The surface this nanobody covers is made of a few strands, a neighbouring helix and the loops around them, and it mixes hydrophobic side chains with charged ones. It belongs to NADH dehydrogenase [ubiquinone] 1 alpha subcomplex assembly factor 3 from Hyphomicrobiales, possibly to just one domain of that protein.

Target sequence: MAERPSTPFLPRQVPVGGYSERFFHFAGMSHDGSLLALPSGMSAWPVESFSALTTSDLAPVIAEARAFDLLILGTGRDPAHLPERMKVALRNAGIRFELMPTPAAASTYNILLGEGRPVAAALIAF

Starting nanobody: QVQLVESGGGLVQVGGSLRLSCVVSGSDSSLFMIGWYRQAPGKRREMVADIFLSGYTFYAGSVKGRFTISRDNAKKTSYLQMNNVKPEDTGVYYCRLILGELYWGQGTQVTVSS

Here is the predicted structure of the unmutated complex.
Amino acid sequence: MAERPSTPFLPRQVPVGGYSERFFHFAGMSHDGSLLALPSGMSAWPVESFSALTTSDLAPVIAEARAFDLLILGTGRDPAHLPERMKVALRNAGIRFELMPTPAAASTYNILLGEGRPVAAALIAF
Amino acid sequence: QVQLVESGGGLVQVGGSLRLSCVVSGSDSSLFMIGWYRQAPGKRREMVADIFLSGYTFYAGSVKGRFTISRDNAKKTSYLQMNNVKPEDTGVYYCRLILGELYWGQGTQVTVSS
Repeated sequence: MAERPSTPFLPRQVPVGGYSERFFHFAGMSHDGSLLALPSGMSAWPVESFSALTTSDLAPVIAEARAFDLLILGTGRDPAHLPERMKVALRNAGIRFELMPTPAAASTYNILLGEGRPVAAALIAF
Repeated sequence: QVQLVESGGGLVQVGGSLRLSCVVSGSDSSLFMIGWYRQAPGKRREMVADIFLSGYTFYAGSVKGRFTISRDNAKKTSYLQMNNVKPEDTGVYYCRLILGELYWGQGTQVTVSS
């Protein structure tokens, strides 16, 4: 099945100014649903929940692997484990990654971004 | 109340070694990112090393190959092994934790003598 092309909401990363339930707030916008904060910009991540995550959903992140040093993966409400096949896919792309609940992930991303660190975030909404 | 307590600072001769410890208390949560920063007199606080829960590490170029950061998750402790120290390593070393928010320790003095 052909993958949907993604146009970023913004052409650069910005801090996630807030998160309330299903909405991410950034740059005066509110986004309902999961969010990608990649070096190329802020965009929708069409992943309904962490349990629905597939390896192909990681493709946008893997495509930009050379542009960041660390992926912060927000797992939703609770801590979660990534299936081994997905860990292998990230490692084969040379991606260092850290899993944490989405509110903590957004905060960690903001801190690292503010320090000028090359970071990416993939945040599951809950 | 989250608290970070550094220890192990002191006087060390050029070319010598020193091991710093940072013990985190007051949290039941996993400690996602622990780092070490330093501040020399008259200079800005700078990153020395970071270690993530997953074990990934990052180092400032000036210490890479000489310093090693590690962590013991069961003890909620981070260590900074400082080898082949130089006069430029003199300063106050601070432990930093990212756990939803930023937390800092009180600092421990490292003085490298000739």

Every structure and every verdict on binding here comes from computation, not measurement. Residues are numbered sequentially along each chain, without an antibody numbering scheme. Both chains have an Arg96, so keep an eye on whose is meant.

At the start, the nanobody's CDR2 lies along the target's strand running from Arg96 to Met100. Its CDR3 meets the helix carrying Thr108, Ile111, Leu112 and Glu115, while CDR1 touches both features. Each candidate is compared with the parent sequence, the best design so far, and the edits are always to the nanobody.

What does R96Q, in CDR3, do to the starting design?

Result: It ranks far lower, and the prediction no longer settles on a pose. In the parent sequence, the nanobody's Arg96 forms a salt bridge with the target's Glu115, despite sitting near the like charge of target Arg117. Glutamine can hydrogen bond but is shorter and neutral, so the lost salt bridge is the likely cause.

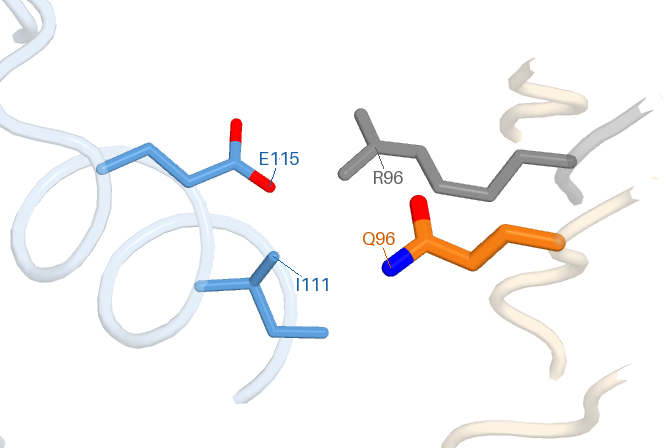
R96Q beside Ile111 and Glu115, with the old side chain in gray, the new one in orange and target residues in blue. Here and below, any dashes link polar atoms that lie close in one sampled model; the text goes by what most predictions agree on, which may be fewer bonds.

How does F58M fare in CDR2?

Result: The candidate ranks lower. Phe58 rests against the target's Asp69 and Arg96, whereas methionine keeps Asp69 and turns to Arg117. The pose shifts, separating Phe32 from target Met100 and bringing the nanobody's Asp50 near the similarly negative Glu115. A flexible chain may hold this spot less well than a flat ring.

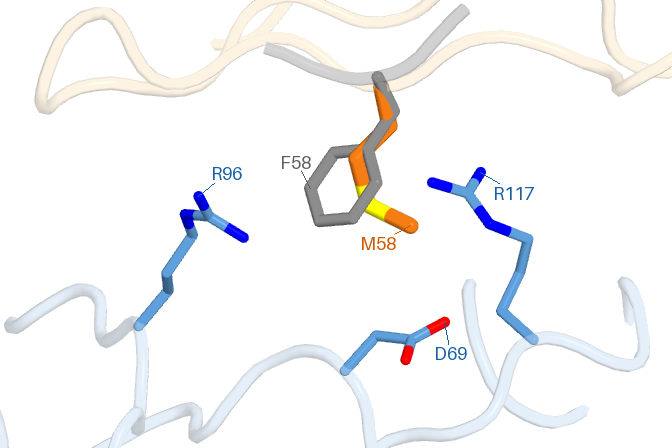
F58M with target Asp69, Arg96 and Arg117.

What happens when CDR2 takes D50N, F52I, L53V and F58W together?

Result: This combination ranks far lower, with no reliable pose. Asparagine removes the charge that Asp50 uses to pair with target Arg117. Isoleucine replaces the Phe52 ring lying on target Leu70 and Glu98, valine shortens a side chain that only brushes Glu98, and tryptophan enlarges position 58. No single edit can be blamed.

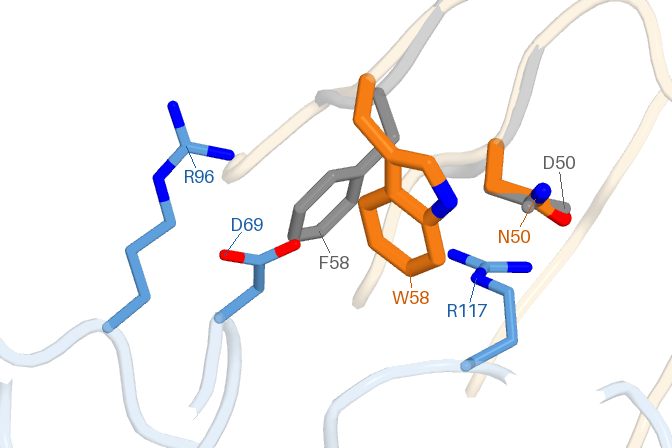
F58W and D50N, laid onto the parent sequence's pose, with target Asp69, Arg96 and Arg117.

And F32N, M33V, F58Y and L102V, spread over all three CDRs?

Result: The ranking is about the same, and the parent sequence stays. Asn32 still meets target Met100, and Val102 keeps leucine's contact with target Ile111. Val33 only grazes Thr108 where methionine sat on Leu112, which Phe52 now reaches. Tyr58 has no stable contact. Gains and losses could be cancelling out.

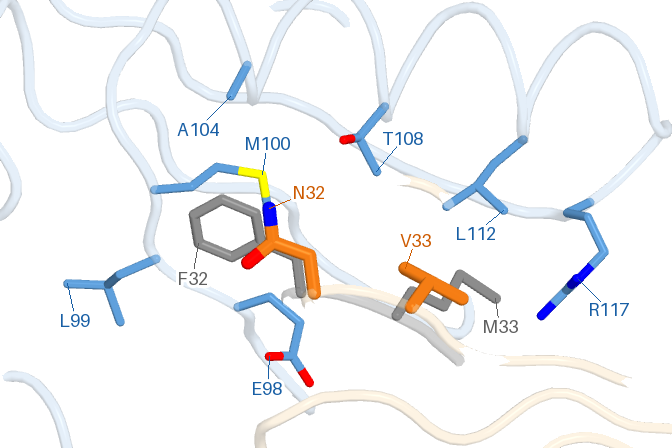
F32N and M33V among target residues including Met100, Thr108 and Leu112.

What comes of L53Y, in CDR2?

Result: It ranks level with the parent sequence and is not kept. Leucine hardly touches target Glu98, while tyrosine lies against it and adds a backbone hydrogen bond. Meanwhile, Phe32 leaves target Met100 and Met33 trades Leu112 for Thr108. The contacts are rearranged without a predicted gain.

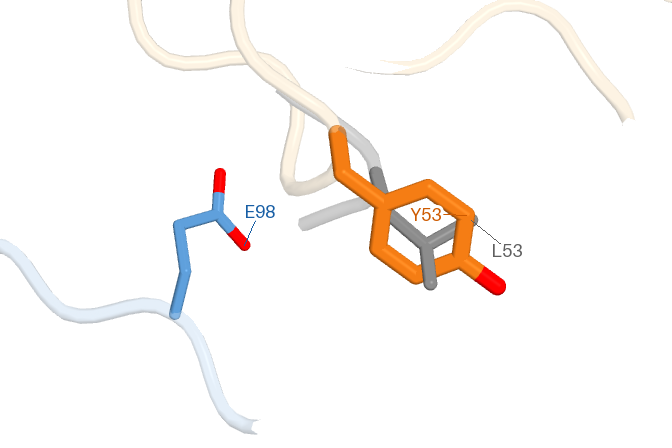
L53Y next to target Glu98.

How about S54Y, one position along?

Result: This one ranks lower. Ser54 hydrogen bonds to target Glu98 through both its backbone and its side chain. Tyrosine keeps the backbone bond but replaces the other with packing. Phe32 and Met33 also lose their partners, as they did harmlessly with L53Y, which suggests that serine's small, well-placed hydroxyl is what is missed.

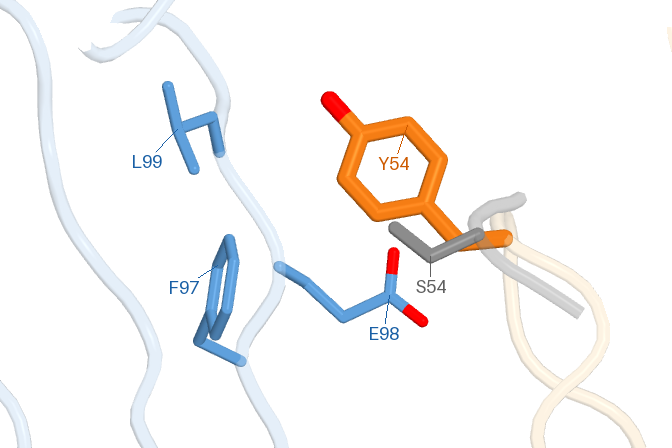
S54Y against target Phe97, Glu98 and Leu99.

What does F32Y do in CDR1?

Result: It ranks higher, and Tyr32 enters the parent sequence. Phenylalanine touches target Met100; tyrosine keeps that contact and extends to Pro101. Over in CDR2, Phe58 picks up target Leu70. The added hydroxyl makes no evident hydrogen bond, so the gain plausibly comes from a better fit, as aromatic rings sit well against methionine and proline.

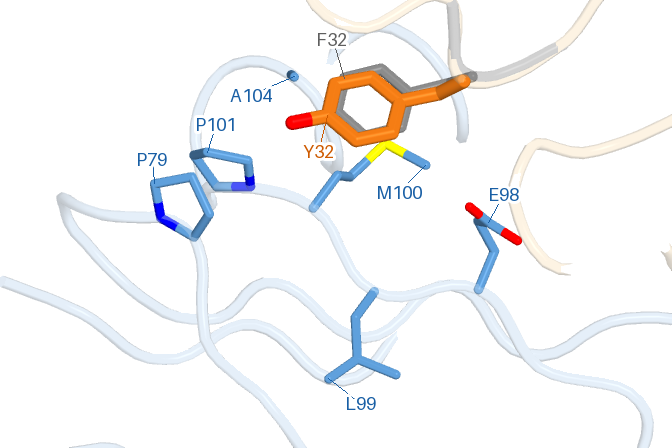
F32Y with nearby target residues, including Met100, Pro101 and Ala104.

What does the same substitution do in CDR2, as F58Y?

Result: Here the candidate ranks lower. Phe58 is seated against the target's Asp69, Leu70 and Arg96, but tyrosine holds none of them steadily. The nanobody's Ser54 and Thr57 lose backbone hydrogen bonds to the strand, and Tyr56 loses target Phe97. The hydroxyl may be hard to accommodate. Tyr58 also lacked a stable contact in the earlier combination, where other edits may have masked the cost.

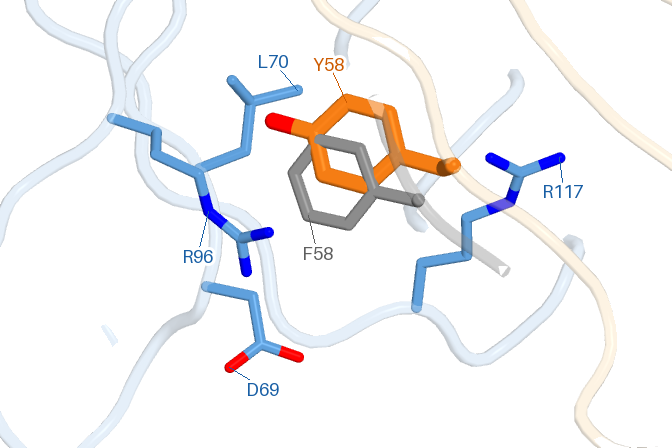
F58Y beside target Asp69, Leu70, Arg96 and Arg117.

How does D50Q, at the start of CDR2, compare?

Result: It ranks far lower and yields no trustworthy pose. Asp50 forms a salt bridge with target Arg117, and glutamine is both uncharged and longer. With this position edited alone, the inference is more direct: the site seems to need a short acidic side chain.

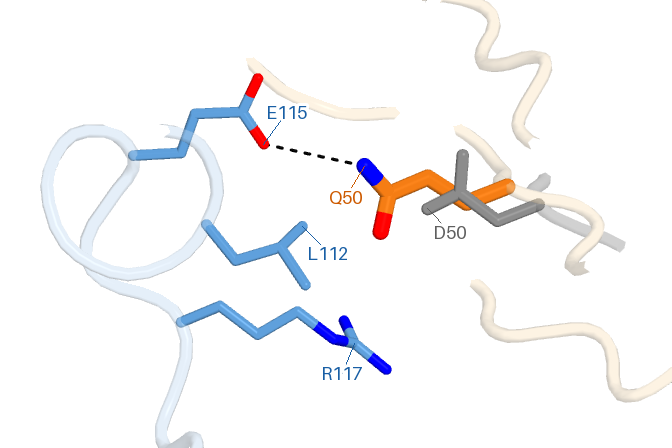
D50Q near target Leu112, Glu115 and Arg117.

What about D50T, F52W and L53A in CDR2, along with R96L in CDR3?

Result: The set ranks far lower, and its placement on the target is uncertain. Both salt bridges, to target Arg117 and Glu115, lose their nanobody partners. Since removing either charge alone is already costly, that could explain the drop. It leaves us unable to judge the bulkier Trp52 or the trimmed Ala53.

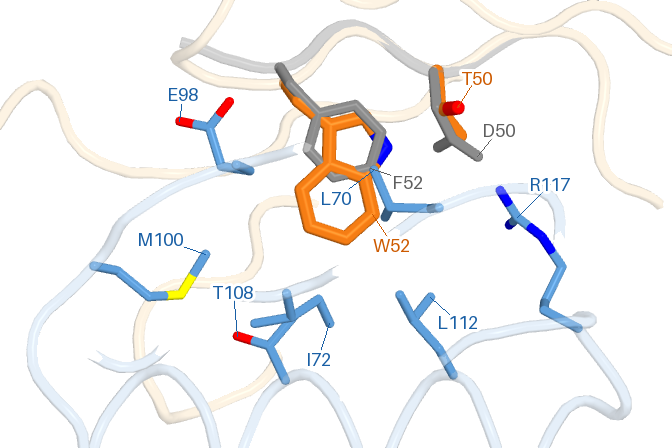
F52W and D50T, placed on the parent sequence's pose, with target residues including Leu70, Glu98 and Arg117.

Where do Y32R in CDR1 and I98F, G100S and L102F in CDR3 leave the design?

Result: They leave it ranking far lower, without a dependable pose. Arginine puts a charge where Tyr32 meets the target's nonpolar Met100 and Pro101. Phenylalanines replace Ile98, which lies on target Thr108 and Ile111, and Leu102, also on Ile111. Serine adds a side chain where Gly100 skims target Ser107. Crowding against the helix is plausible, but the four effects cannot be separated.

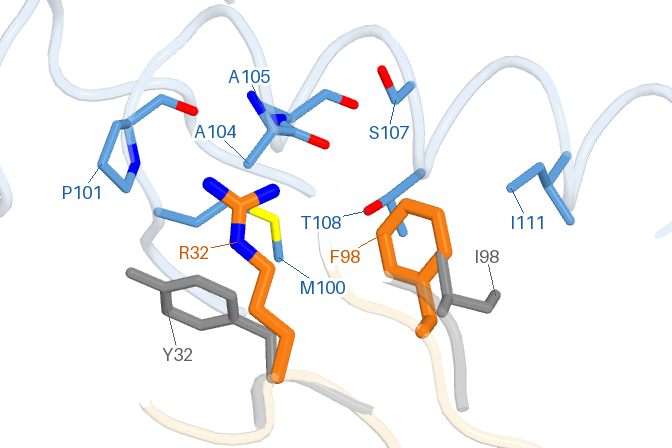
I98F and Y32R, overlaid on the parent sequence's pose, with target residues including Met100, Pro101, Thr108 and Ile111.

What is the effect of Y56G, in CDR2?

Result: The candidate ranks higher, so Gly56 joins Tyr32 in the parent sequence. Tyrosine lies on the target's Arg96 and Phe97, while glycine merely brushes Glu98. Phe52 gains target Met100, and Ser54 loses its backbone bond to Glu98. These contacts do not readily explain the improvement, though glycine's flexibility may let the loop settle differently.

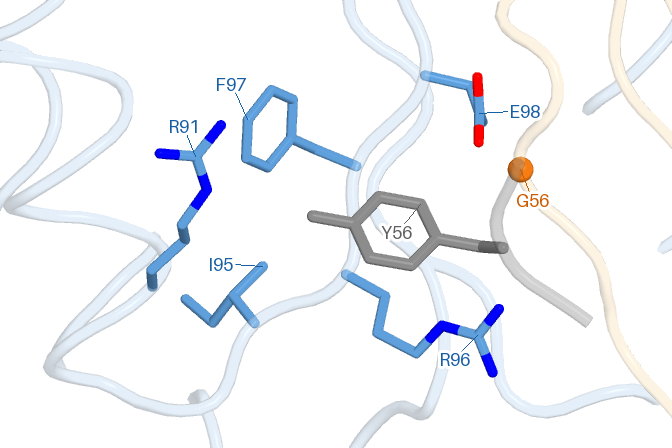
Y56G alongside target residues including Arg96, Phe97 and Glu98.

How does F52L, also in CDR2, turn out?

Result: Its rank is essentially unchanged, and the edit is set aside. Leucine keeps phenylalanine's contacts with target Leu70 and Glu98 but not Met100. Leu53 gains a backbone hydrogen bond to Glu98, while the framework's Tyr37 loses a hydrogen bond to target Glu115. A smaller hydrophobic side chain appears sufficient at 52.

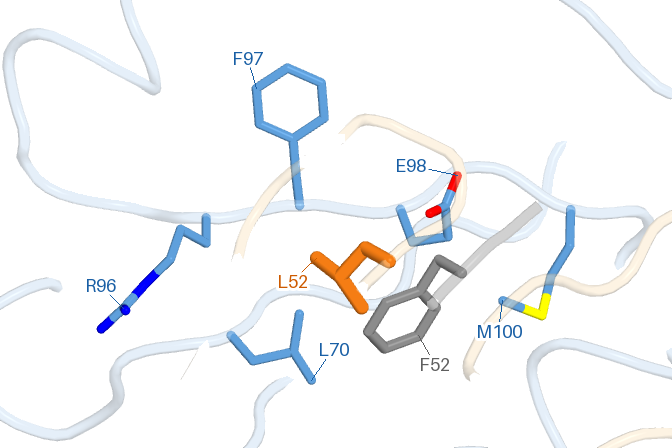
F52L with target residues including Leu70, Glu98 and Met100.

What follows from F52Y, T57L and F58L in CDR2, plus R96N in CDR3?

Result: Together they rank far lower, and no convincing pose emerges. Asparagine cannot make the salt bridge to target Glu115, which may be enough to explain it. The candidate also adds a hydroxyl at 52, removes the ring at 58 and replaces Thr57, whose backbone bonds to the target's Arg96.

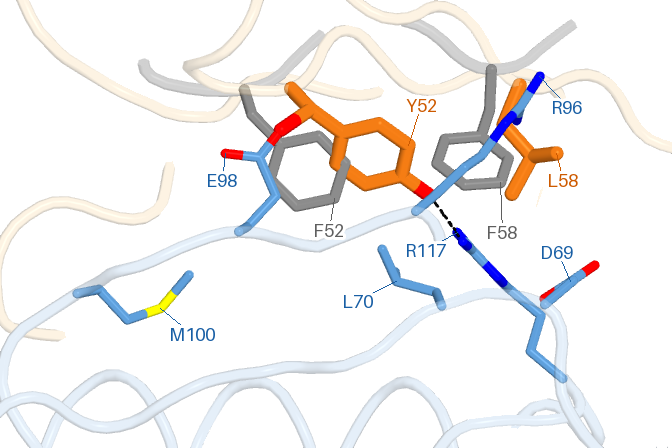
F52Y and F58L near target residues including Asp69, Leu70, Arg96 and Glu98.

What does L102R do in CDR3?

Result: It ranks on a par with the parent sequence, which keeps Leu102. Arginine's long aliphatic stem preserves the contact with target Ile111, and its tip adds a salt bridge to Glu115. That glutamate already pairs with the nanobody's Arg96, so a second partner may have little to offer.

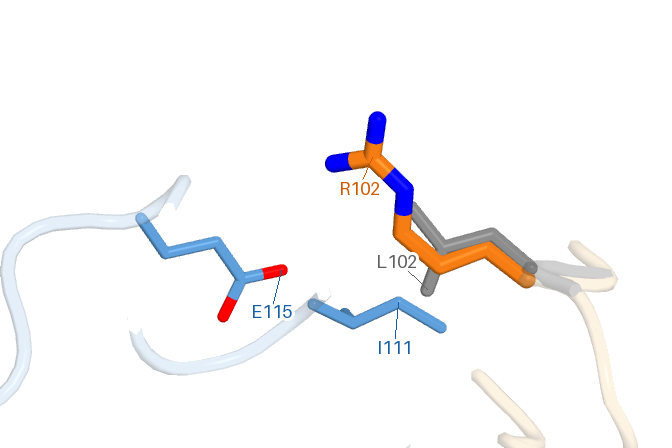
L102R beside target Ile111 and Glu115.

How does the design respond to Y32I, in CDR1?

Result: It ranks far lower. In the current parent sequence, Tyr32 spans target Met100, Pro101 and Ala104, but isoleucine reaches only Met100. Lost coverage is probably not the whole story, since Phe32 and Asn32 had that same limited reach in earlier designs. Isoleucine branches close to the backbone, and that shape may suit the loop poorly.

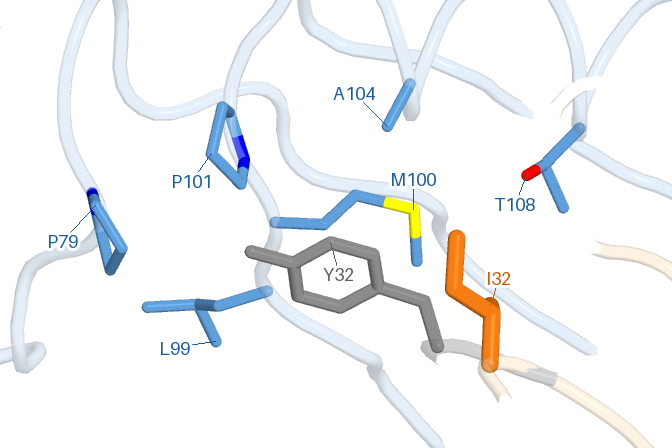
Y32I with target residues including Met100, Pro101 and Ala104.

What happens with S29G and M33I in CDR1, combined with F52L and G56Y in CDR2?

Result: The candidate ranks higher, and all four edits are kept. Position 29 has no stable target contact before or after. Ile33 lightly touches target Thr108 and Leu112, where methionine leaned on Leu112, and Leu52 retains only Glu98. The restored Tyr56 again covers the target's Arg96 and Phe97. Leu53 and Ser54 gain hydrogen bonds to the strand, while Tyr32 gives up Pro101 and Ala104. Closer pairing with the strand may explain the gain, but no one edit earns the credit: F52L alone was neutral, and removing Tyr56 helped earlier.

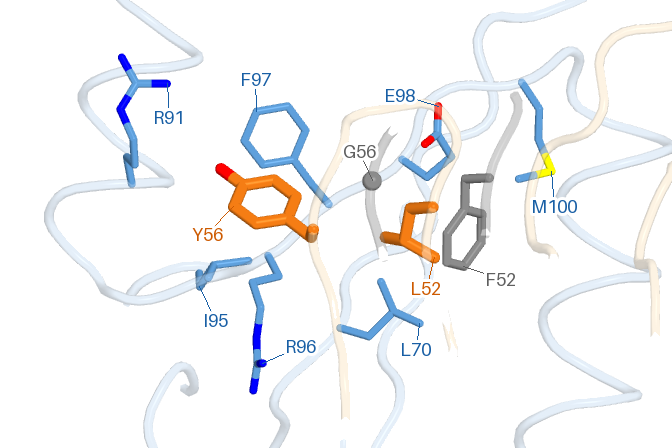
F52L and G56Y with target residues including Leu70, Arg96, Phe97 and Glu98.

That candidate is the best overall. It ranks far higher than the start and has a confidently predicted interface. With position 56 back to tyrosine, its net edits are S29G, F32Y, M33I and F52L.

Final nanobody: QVQLVESGGGLVQVGGSLRLSCVVSGSDGSLYIIGWYRQAPGKRREMVADILLSGYTFYAGSVKGRFTISRDNAKKTSYLQMNNVKPEDTGVYYCRLILGELYWGQGTQVTVSS

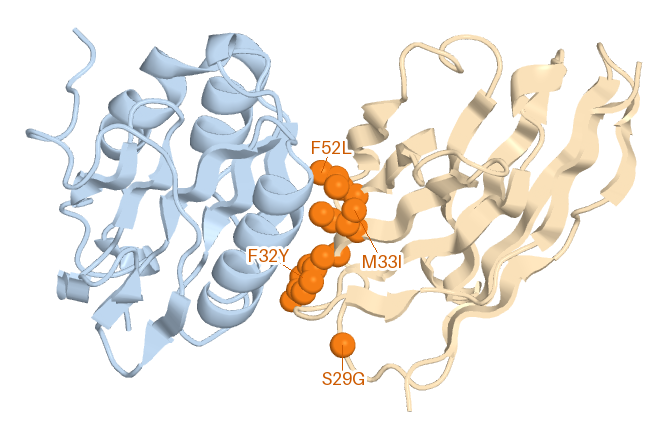
The final complex, with the target in pale blue, the nanobody in pale orange and side chains that differ from the start as orange spheres.

So what does this target want from a binder? Above all, the predictions favor complementary charges: the nanobody's Asp50 facing target Arg117, and its Arg96 facing target Glu115. Every candidate that neutralizes either ranks far lower, while an extra positive charge at 102 brings no predicted benefit.

Along the target's strand, they favor a CDR2 that hydrogen bonds through the backbone at 53, 54 and 57, with serine at 54 also bonding to Glu98 through its side chain. Position 58 does best as phenylalanine, against the target's Asp69, Leu70 and Arg96. In CDR1, tyrosine is preferred at 32, over target Met100. On the helix, the best design keeps Ile98 and Leu102 against target Ile111, although Ile98 is never tested alone, and its Tyr37 hydrogen bonds to Glu115.

There is more freedom at 52, which accepts phenylalanine or leucine, and at 56, where tyrosine or glycine can do well depending on the surrounding sequence. The predictions argue against losing either salt bridge, and against isoleucine at 32, tyrosine at 54, and methionine or tyrosine at 58.